# An antibody Fv against a DUF2442 domain-containing protein

Target, a DUF2442 domain-containing protein from Gammaproteobacteria: MKLKCFEHLEGYRFMLTFENGEIKQADLQELIGAYVAPDALSTARINPEWECLEFNDGMVDIEPKTLYRYATAAESRQAA

Starting antibody Fv: VH: QVQLVQSGAEVRKPGASVTVSCKTSGYTFTDYAIVWVRQAPGQGLEWMGVILPKYDAPYFAQKFKGRVTLTRDTSTSTVFMELSSLRSDDTAIYYCARESPSISEGSAPNAFDFWGQGTLVTVSS VL: DIVMTQSPLSLPVTPGEAASISCRSSQSVLWSPGLYVLDWYLQKPGQSPQLLIYLASNRDTGVPHRFSGSGSGTEFTLKISRVEAEDVGVYYCMQSLTRPTFGQGTKVEIK

The two are predicted to dock like this:
Amino acid sequence: MKLKCFEHLEGYRFMLTFENGEIKQADLQELIGAYVAPDALSTARINPEWECLEFNDGMVDIEPKTLYRYATAAESRQAA
Amino acid sequence: QVQLVQSGAEVRKPGASVTVSCKTSGYTFTDYAIVWVRQAPGQGLEWMGVILPKYDAPYFAQKFKGRVTLTRDTSTSTVFMELSSLRSDDTAIYYCARESPSISEGSAPNAFDFWGQGTLVTVSS
Amino acid sequence: DIVMTQSPLSLPVTPGEAASISCRSSQSVLWSPGLYVLDWYLQKPGQSPQLLIYLASNRDTGVPHRFSGSGSGTEFTLKISRVEAEDVGVYYCMQSLTRPTFGQGTKVEIK
Repeated sequence: MKLKCFEHLEGYRFMLTFENGEIKQADLQELIGAYVAPDALSTARINPEWECLEFNDGMVDIEPKTLYRYATAAESRQAA
Repeated sequence: QVQLVQSGAEVRKPGASVTVSCKTSGYTFTDYAIVWVRQAPGQGLEWMGVILPKYDAPYFAQKFKGRVTLTRDTSTSTVFMELSSLRSDDTAIYYCARESPSISEGSAPNAFDFWGQGTLVTVSS
Repeated sequence: DIVMTQSPLSLPVTPGEAASISCRSSQSVLWSPGLYVLDWYLQKPGQSPQLLIYLASNRDTGVPHRFSGSGSGTEFTLKISRVEAEDVGVYYCMQSLTRPTFGQGTKVEIK
């Protein structure tokens, strides 16, 4: 499941829009917080070849399946 | 009592692959990332990559991208590092280490607080 | 990538004397205000590395108080106030602001 677009909200929280039309709000801290400093969050972009979310010019890159799985798990914890 | 126990020494020919295992105990496996660091004979330390515990989210040093695969088995609390297309300059001791503090405790990058005993991988023709 | 440069690379010491190891980064390793992601490791002969100091100045559990870390920005120092025979080995600094990188190591030995 590839990422279509994103919006950086606050802190490590992002709004993620996937190619299947699903929109998920997720706190990415567990996934990137140890590797992306707060000041580097503005480097977020979608890699044009692999359509993955990346930071720091690709130093941190997240496979789309992993991002989707993470965001889905985060959504389930919130619903509980 | 945190322990990281690695698999035994390996010998390979150039072009082959090798897998090193890192079995953990004494802490909650899913709370901590595992890093891999290698040390060529008589050389310093070189970070290879990290795998996060919950979502199979690996990050790699650029020189190893495409050759290294990190996987994990939560049921056995074990991380696996596979290095492919081996060359003679891949001869090194390979270490796994736990990244602290746990993901659940903070956001700052972490030190490597517990290390495995190391696994010698020798690549020779 | 951030290059870490240690000096000296070899440090012979007399037991009971102080030792000082310097580590310089090619750019600041500031994560957030007041927080520098600079660690020190000791690798004793024939052993795995062990953490000594994290976040520039914090001793890991069980590390003797004769070890202290200091510094900020791009310049960091590990000091050993009174070197003991068990302190021999290679000391590495490491930054983790970006992909972790180590200094080349400082070999401390008894002369």

Residues of the heavy and light chains are marked HC and LC and numbered sequentially along each chain, without an antibody numbering scheme. Residues with no chain label belong to the target. All structures and binding outcomes here were predicted by computer, and none was measured.

The site took in a stretch of helix and loop from Q29 to P38, a strand from M59 to I62, and a helix bearing T66, R69 and Y70. In the starting design, HC V50, HC L52, HC Y59, HC E99 and LC W31 gathered around Y35. HC Y55 lay against Y70, while LC T98 and LC R99 rested on M59. Each variant was made from the parent, the best design up to that point, and compared with it.

## CDR-L3 and CDR-H2 beside the target strand

The first variant combined LC L97I and LC T98S in CDR-L3 and was less likely to bind, by the model. LC I97 only grazed Y35 and A37, as the leucine had. The serine, lacking threonine's methyl group, gave up packing on M59 for glancing contact with M59 and Y35. LC R99 gained hydrogen bonds to the backbone of G58 and M59, evidently without making up the difference. Neither mutation could be blamed separately, and neither was kept.

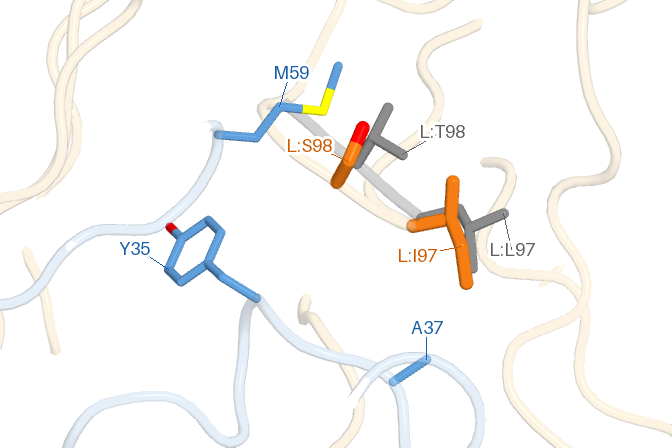
LC L97I and LC T98S near Y35, A37 and M59, with old side chains in gray, new ones in orange and target residues in blue. Here and below, any dashes link polar atoms that lie close in one sampled model; the text goes by what most predictions agree on, which may be fewer bonds.

HC Y59L, in CDR-H2, was predicted to diminish binding sharply. The tyrosine had hydrogen-bonded to the backbone of L31 while packing on Y35, V60 and D61. The variant could not be placed reliably on the target. Leucine is hydrophobic but has neither a flat ring nor a side-chain hydrogen-bond donor, and either omission could have mattered.

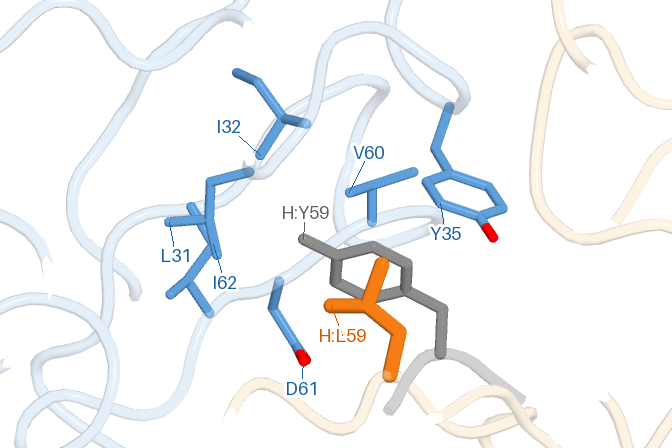
HC Y59L with target residues L31, I32, Y35, V60, D61 and I62.

With HC Y59H, the design was less likely to bind, by the model, though the drop was smaller. Histidine kept the bond to the L31 backbone but packed on L31 and I62 in place of the tyrosine's partners. HC V50 also lost Y35, while HC Y55 gained E30 and LC T98 gained N56. The shorter ring apparently supplied the polar contact at the price of a shifted fit. The starting design remained the parent.

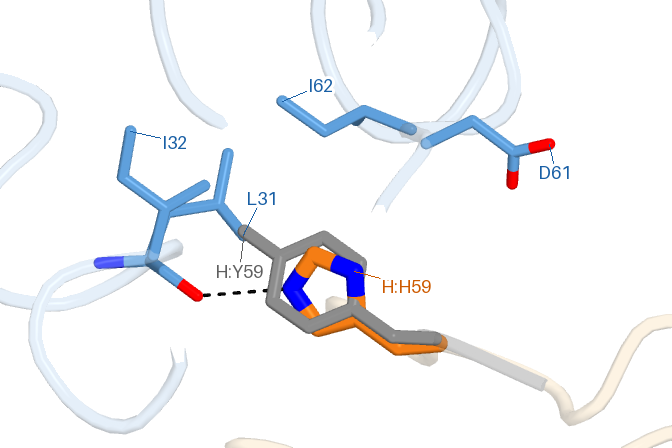
HC Y59H near L31, I32, D61 and I62, with the old binder laid onto the new pose.

## The edge near Q29 and E30

HC S107E, in CDR-H3, was predicted to boost binding and became the parent. The serine had brushed Q29, G33 and A34, whereas the glutamate made no lasting contact with the target. Elsewhere, HC Y55 exchanged its contacts with A73 and R77 for packing and a hydrogen bond with E30. The benefit may have been indirect, since the glutamate's own contacts did not explain it.

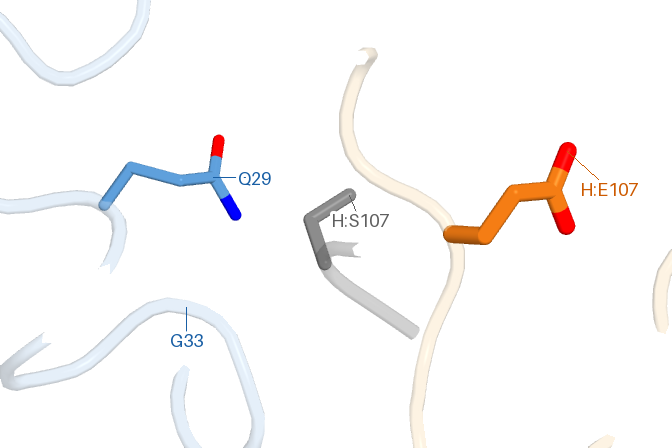
HC S107E with target residues Q29 and G33.

The CDR-H2 mutation HC Y55A made binding far less likely, by the model. In the parent, this tyrosine hydrogen-bonded to E30 and packed on E30, L31 and Y70, spanning two helical parts of the site. With alanine, no dependable bound arrangement emerged. A methyl group presumably could not cover that surface, and it offered no replacement for the hydroxyl. The tyrosine stayed.

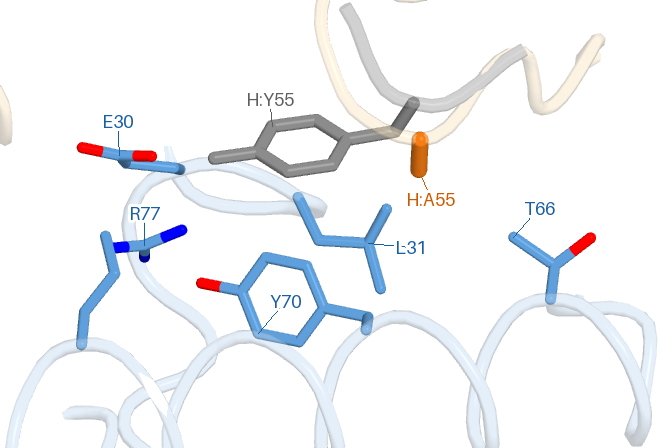
HC Y55A near E30, L31, T66, Y70 and R77, with the variant laid onto the earlier design's pose.

## Around Y35 and M59

HC V50I lengthened a CDR-H2 side chain by one carbon and was predicted to diminish binding greatly. Isoleucine still packed on Y35, as valine had, and LC P100 now did so too. However, HC L52 lost its packing on Y35 and HC Y59 lost V60. The likely lesson was that extra bulk in a snug space can displace its neighbours even when the chemistry is conserved.

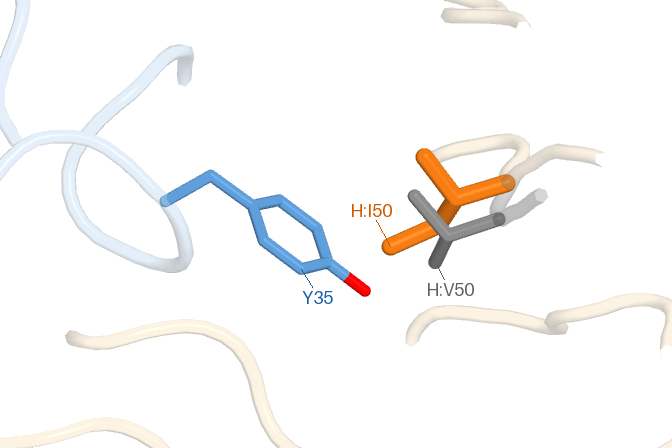
HC V50I beside target Y35.

A variant carrying LC W31L in CDR-L1 was also much less likely to bind, by the model. The tryptophan had lain along the whole target segment from G33 to P38, and without it the modelled complex was uncertain. A broad indole ring can cover backbone and small side chains together, which leucine was probably too compact to do. Neither this mutation nor the previous one was kept.

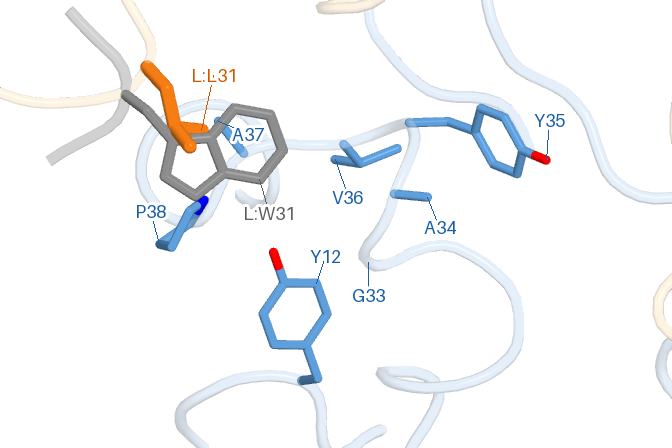
LC W31L with target Y12 and the segment from G33 to P38.

LC T98A left predicted binding essentially unchanged. In this parent the threonine made only slight contact with M59, and alanine did the same. The threonine's hydroxyl and branching therefore seemed dispensable here. With no gain, the parent stood.

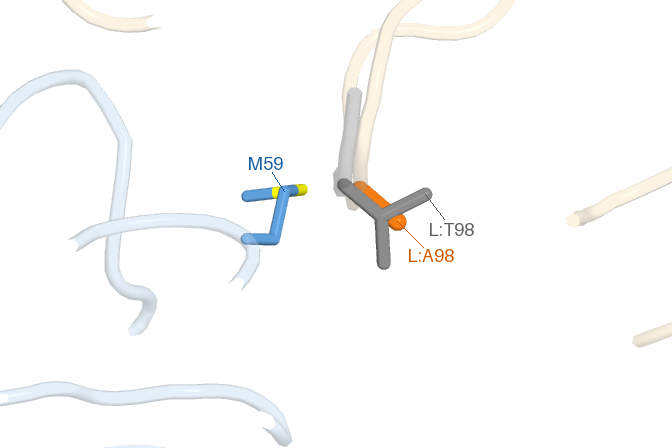
LC T98A beside target M59.

HC Y59Q was predicted to diminish binding and was set aside. Glutamine preserved the hydrogen bond to the L31 backbone but lost the packing on Y35 and V60, and HC L52 also came off Y35. New contacts, from HC Y55 to A73 and from HC S102 to Q29 and G33, did not appear to compensate. As with histidine, a donor seemed to replace only part of what tyrosine provided.

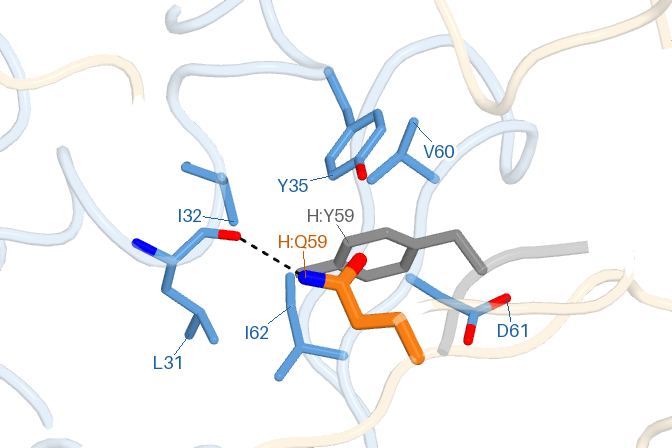
HC Y59Q with target residues L31, I32, Y35, V60, D61 and I62.

## The CDR-H3 loop

With HC G106P, the design was more likely to bind, by the model, and this variant became the parent. The glycine had no persistent target contact, and the proline just reached Q29. So small a contact hardly accounted for the gain. Because proline restricts a backbone that glycine leaves flexible, it may have steadied the loop in a suitable shape.

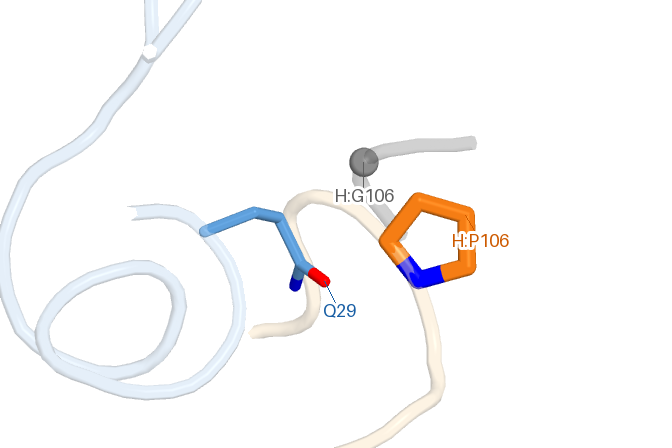
HC G106P beside target Q29.

Reversing the adjacent charge with HC E107K was predicted to diminish binding severely, so the glutamate stayed. Lysine grazed G33, where glutamate had made no regular contact, while HC Y55 lost packing on E30 and HC E99 lost packing on Y35. The order of glutamate, then serine, then lysine suggested a preference for negative charge, although no salt bridge at this position explained it.

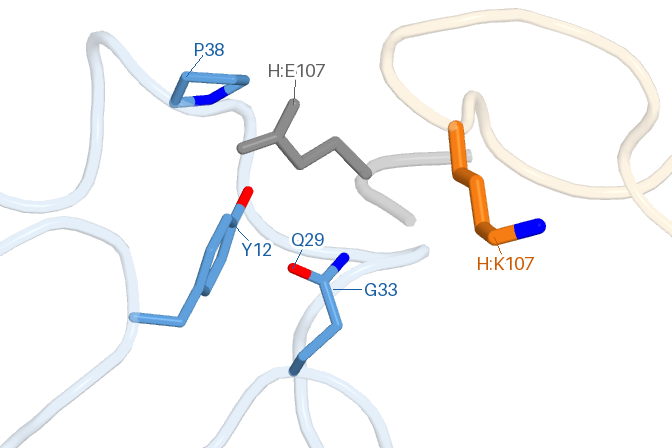
HC E107K with target residues Y12, Q29, G33 and P38.

## CDR-H2 against L31 and Y35

HC V50F made the design far less likely to bind, by the model. Valine had packed on Y35, but the phenylalanine variant yielded no trustworthy complex. Together with the isoleucine result, this suggested that there was little spare room beside Y35.

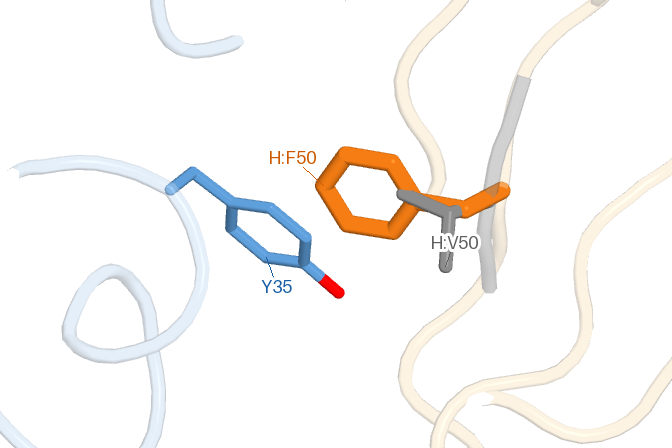
HC V50F beside Y35, with the variant laid onto the earlier design's pose.

For HC Y59D, the prediction was again greatly diminished binding. The parent's tyrosine packed on Y35 and V60, whereas the aspartate variant found no well-defined position on the target. A short carboxylate cannot supply that packing or donate a hydrogen bond to the L31 backbone, and nearby D61 may have repelled it. Across this position, the two replacements able to donate a hydrogen bond fared better than the two that could not, and none matched tyrosine.

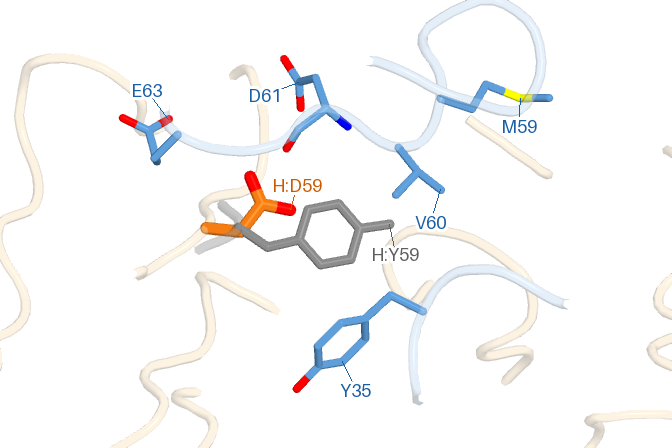
HC Y59D near Y35, M59, V60, D61 and E63, with the variant laid onto the earlier design's pose.

HC L52F was predicted to diminish binding steeply as well. Leucine had packed on L31, but phenylalanine settled against A34 and Y35. HC W47 and LC P100 gained packing on Y35, and HC N110 bonded to the A34 backbone, while HC Y59 and LC W31 both lost Y35. The larger ring seemed to reorganize the centre of the interface, trading established contacts for less useful ones. The parent survived all three of these variants unchanged.

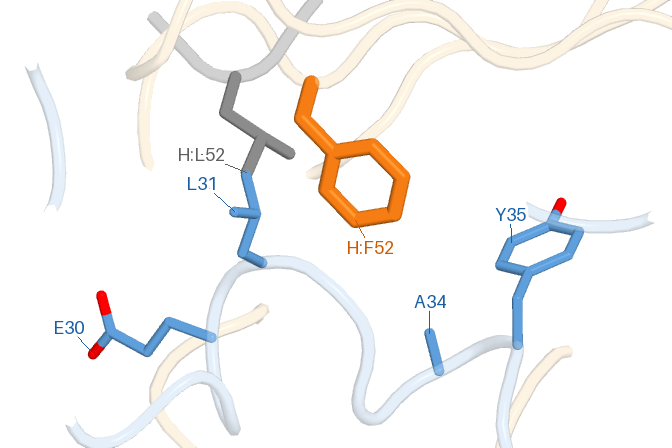
HC L52F with target residues E30, L31, A34 and Y35.

## The rim at E63 and E30

The pair HC P58R, in CDR-H2, and LC T98L was predicted to boost binding, and both mutations entered the parent. The proline had packed on L31 and shared a backbone hydrogen bond with E63; arginine instead formed a salt bridge with E63. LC L98 packed on M59, where the threonine in this parent had packed on both M59 and V60. HC I103 gained packing on E30, and LC R99 lost M59. Arginine suits an acidic partner and leucine suits methionine, but neither mutation was tested alone, so the credit belonged to the pair.

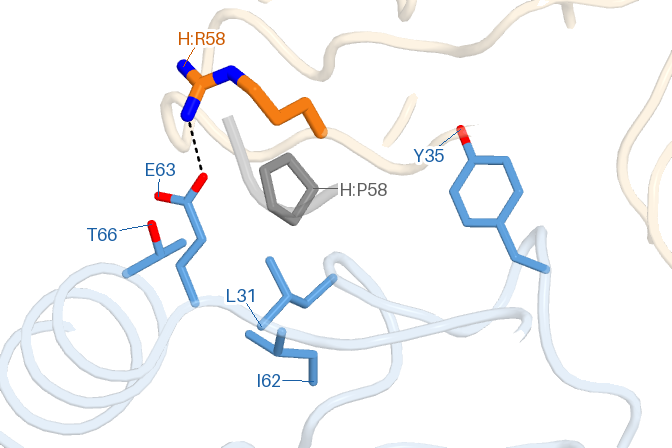
HC P58R with target residues L31, Y35, I62, E63 and T66.

Combining HC Y55D with HC S104D in CDR-H3 left the design much less likely to bind, by the model. HC Y55 had hydrogen-bonded to E30, packed on E30, L31 and Y70, and bonded through its backbone to R69. HC S104 had only skimmed E30. The variant had no reliable placement and was dropped. Losing the ring might have been enough, given the alanine result, but both new carboxylates could also have been repelled by E30.

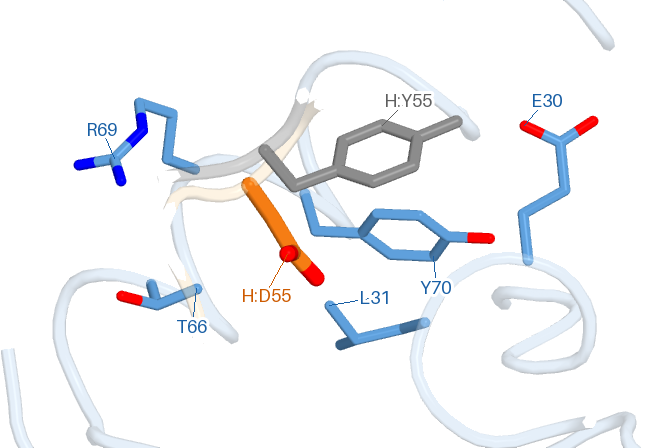
HC Y55D near E30, L31, T66, R69 and Y70, with the variant laid onto the earlier design's pose.

HC K54R in CDR-H2, together with HC P109F in CDR-H3, made no appreciable difference to predicted binding. Arginine maintained the lysine's salt bridge with E30. Phenylalanine made no consistent contact where proline had packed on A34, and HC I103 and HC P106 lost their packing on E30 and Q29, respectively. Those peripheral contacts may have contributed little, or the mutations may have offset each other. The parent was retained.

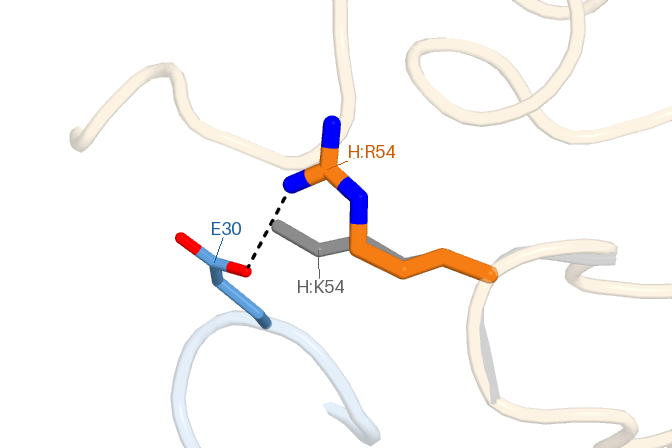
HC K54R beside target E30.

## The complete interface

The best design carried HC P58R, HC G106P, HC S107E and LC T98L. By the model, it was far more likely to bind than the starting design, and its interface was predicted with confidence.

Final design: VH: QVQLVQSGAEVRKPGASVTVSCKTSGYTFTDYAIVWVRQAPGQGLEWMGVILPKYDARYFAQKFKGRVTLTRDTSTSTVFMELSSLRSDDTAIYYCARESPSISEPEAPNAFDFWGQGTLVTVSS VL: DIVMTQSPLSLPVTPGEAASISCRSSQSVLWSPGLYVLDWYLQKPGQSPQLLIYLASNRDTGVPHRFSGSGSGTEFTLKISRVEAEDVGVYYCMQSLLRPTFGQGTKVEIK

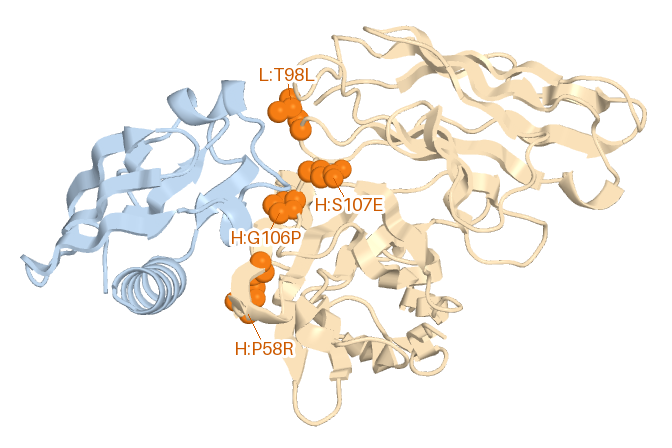
The whole final complex, with the target in pale blue, the binder in pale orange and side chains that differ from the start as orange spheres.

## What this target wants from a binder

The predictions favored a close fit around Y35, with a small valine at HC 50, leucine at HC 52 and HC E99 supplying a hydrogen bond, although that glutamate was never varied. Large aromatic side chains carried the surrounding surface. HC Y59 combined packing with a bond to the L31 backbone, HC Y55 spanned E30, L31 and Y70, and LC W31 covered G33 through P38.

At the rim, the favored design paired basic residues with target acids: HC K54 with E30, HC R58 with E63 and the unaltered framework residue HC K65 with D61. It placed leucine against M59 at LC 98, a position that also tolerated alanine. In CDR-H3, the predictions preferred proline at HC 106 and glutamate at HC 107, despite their limited direct contact.

The predictions argued against enlarging HC 50 or HC 52, against smaller replacements for HC Y55, HC Y59 or LC W31, and against lysine at HC 107. Aspartates introduced near E30 or D61 also fared badly, though always alongside the loss of a tyrosine.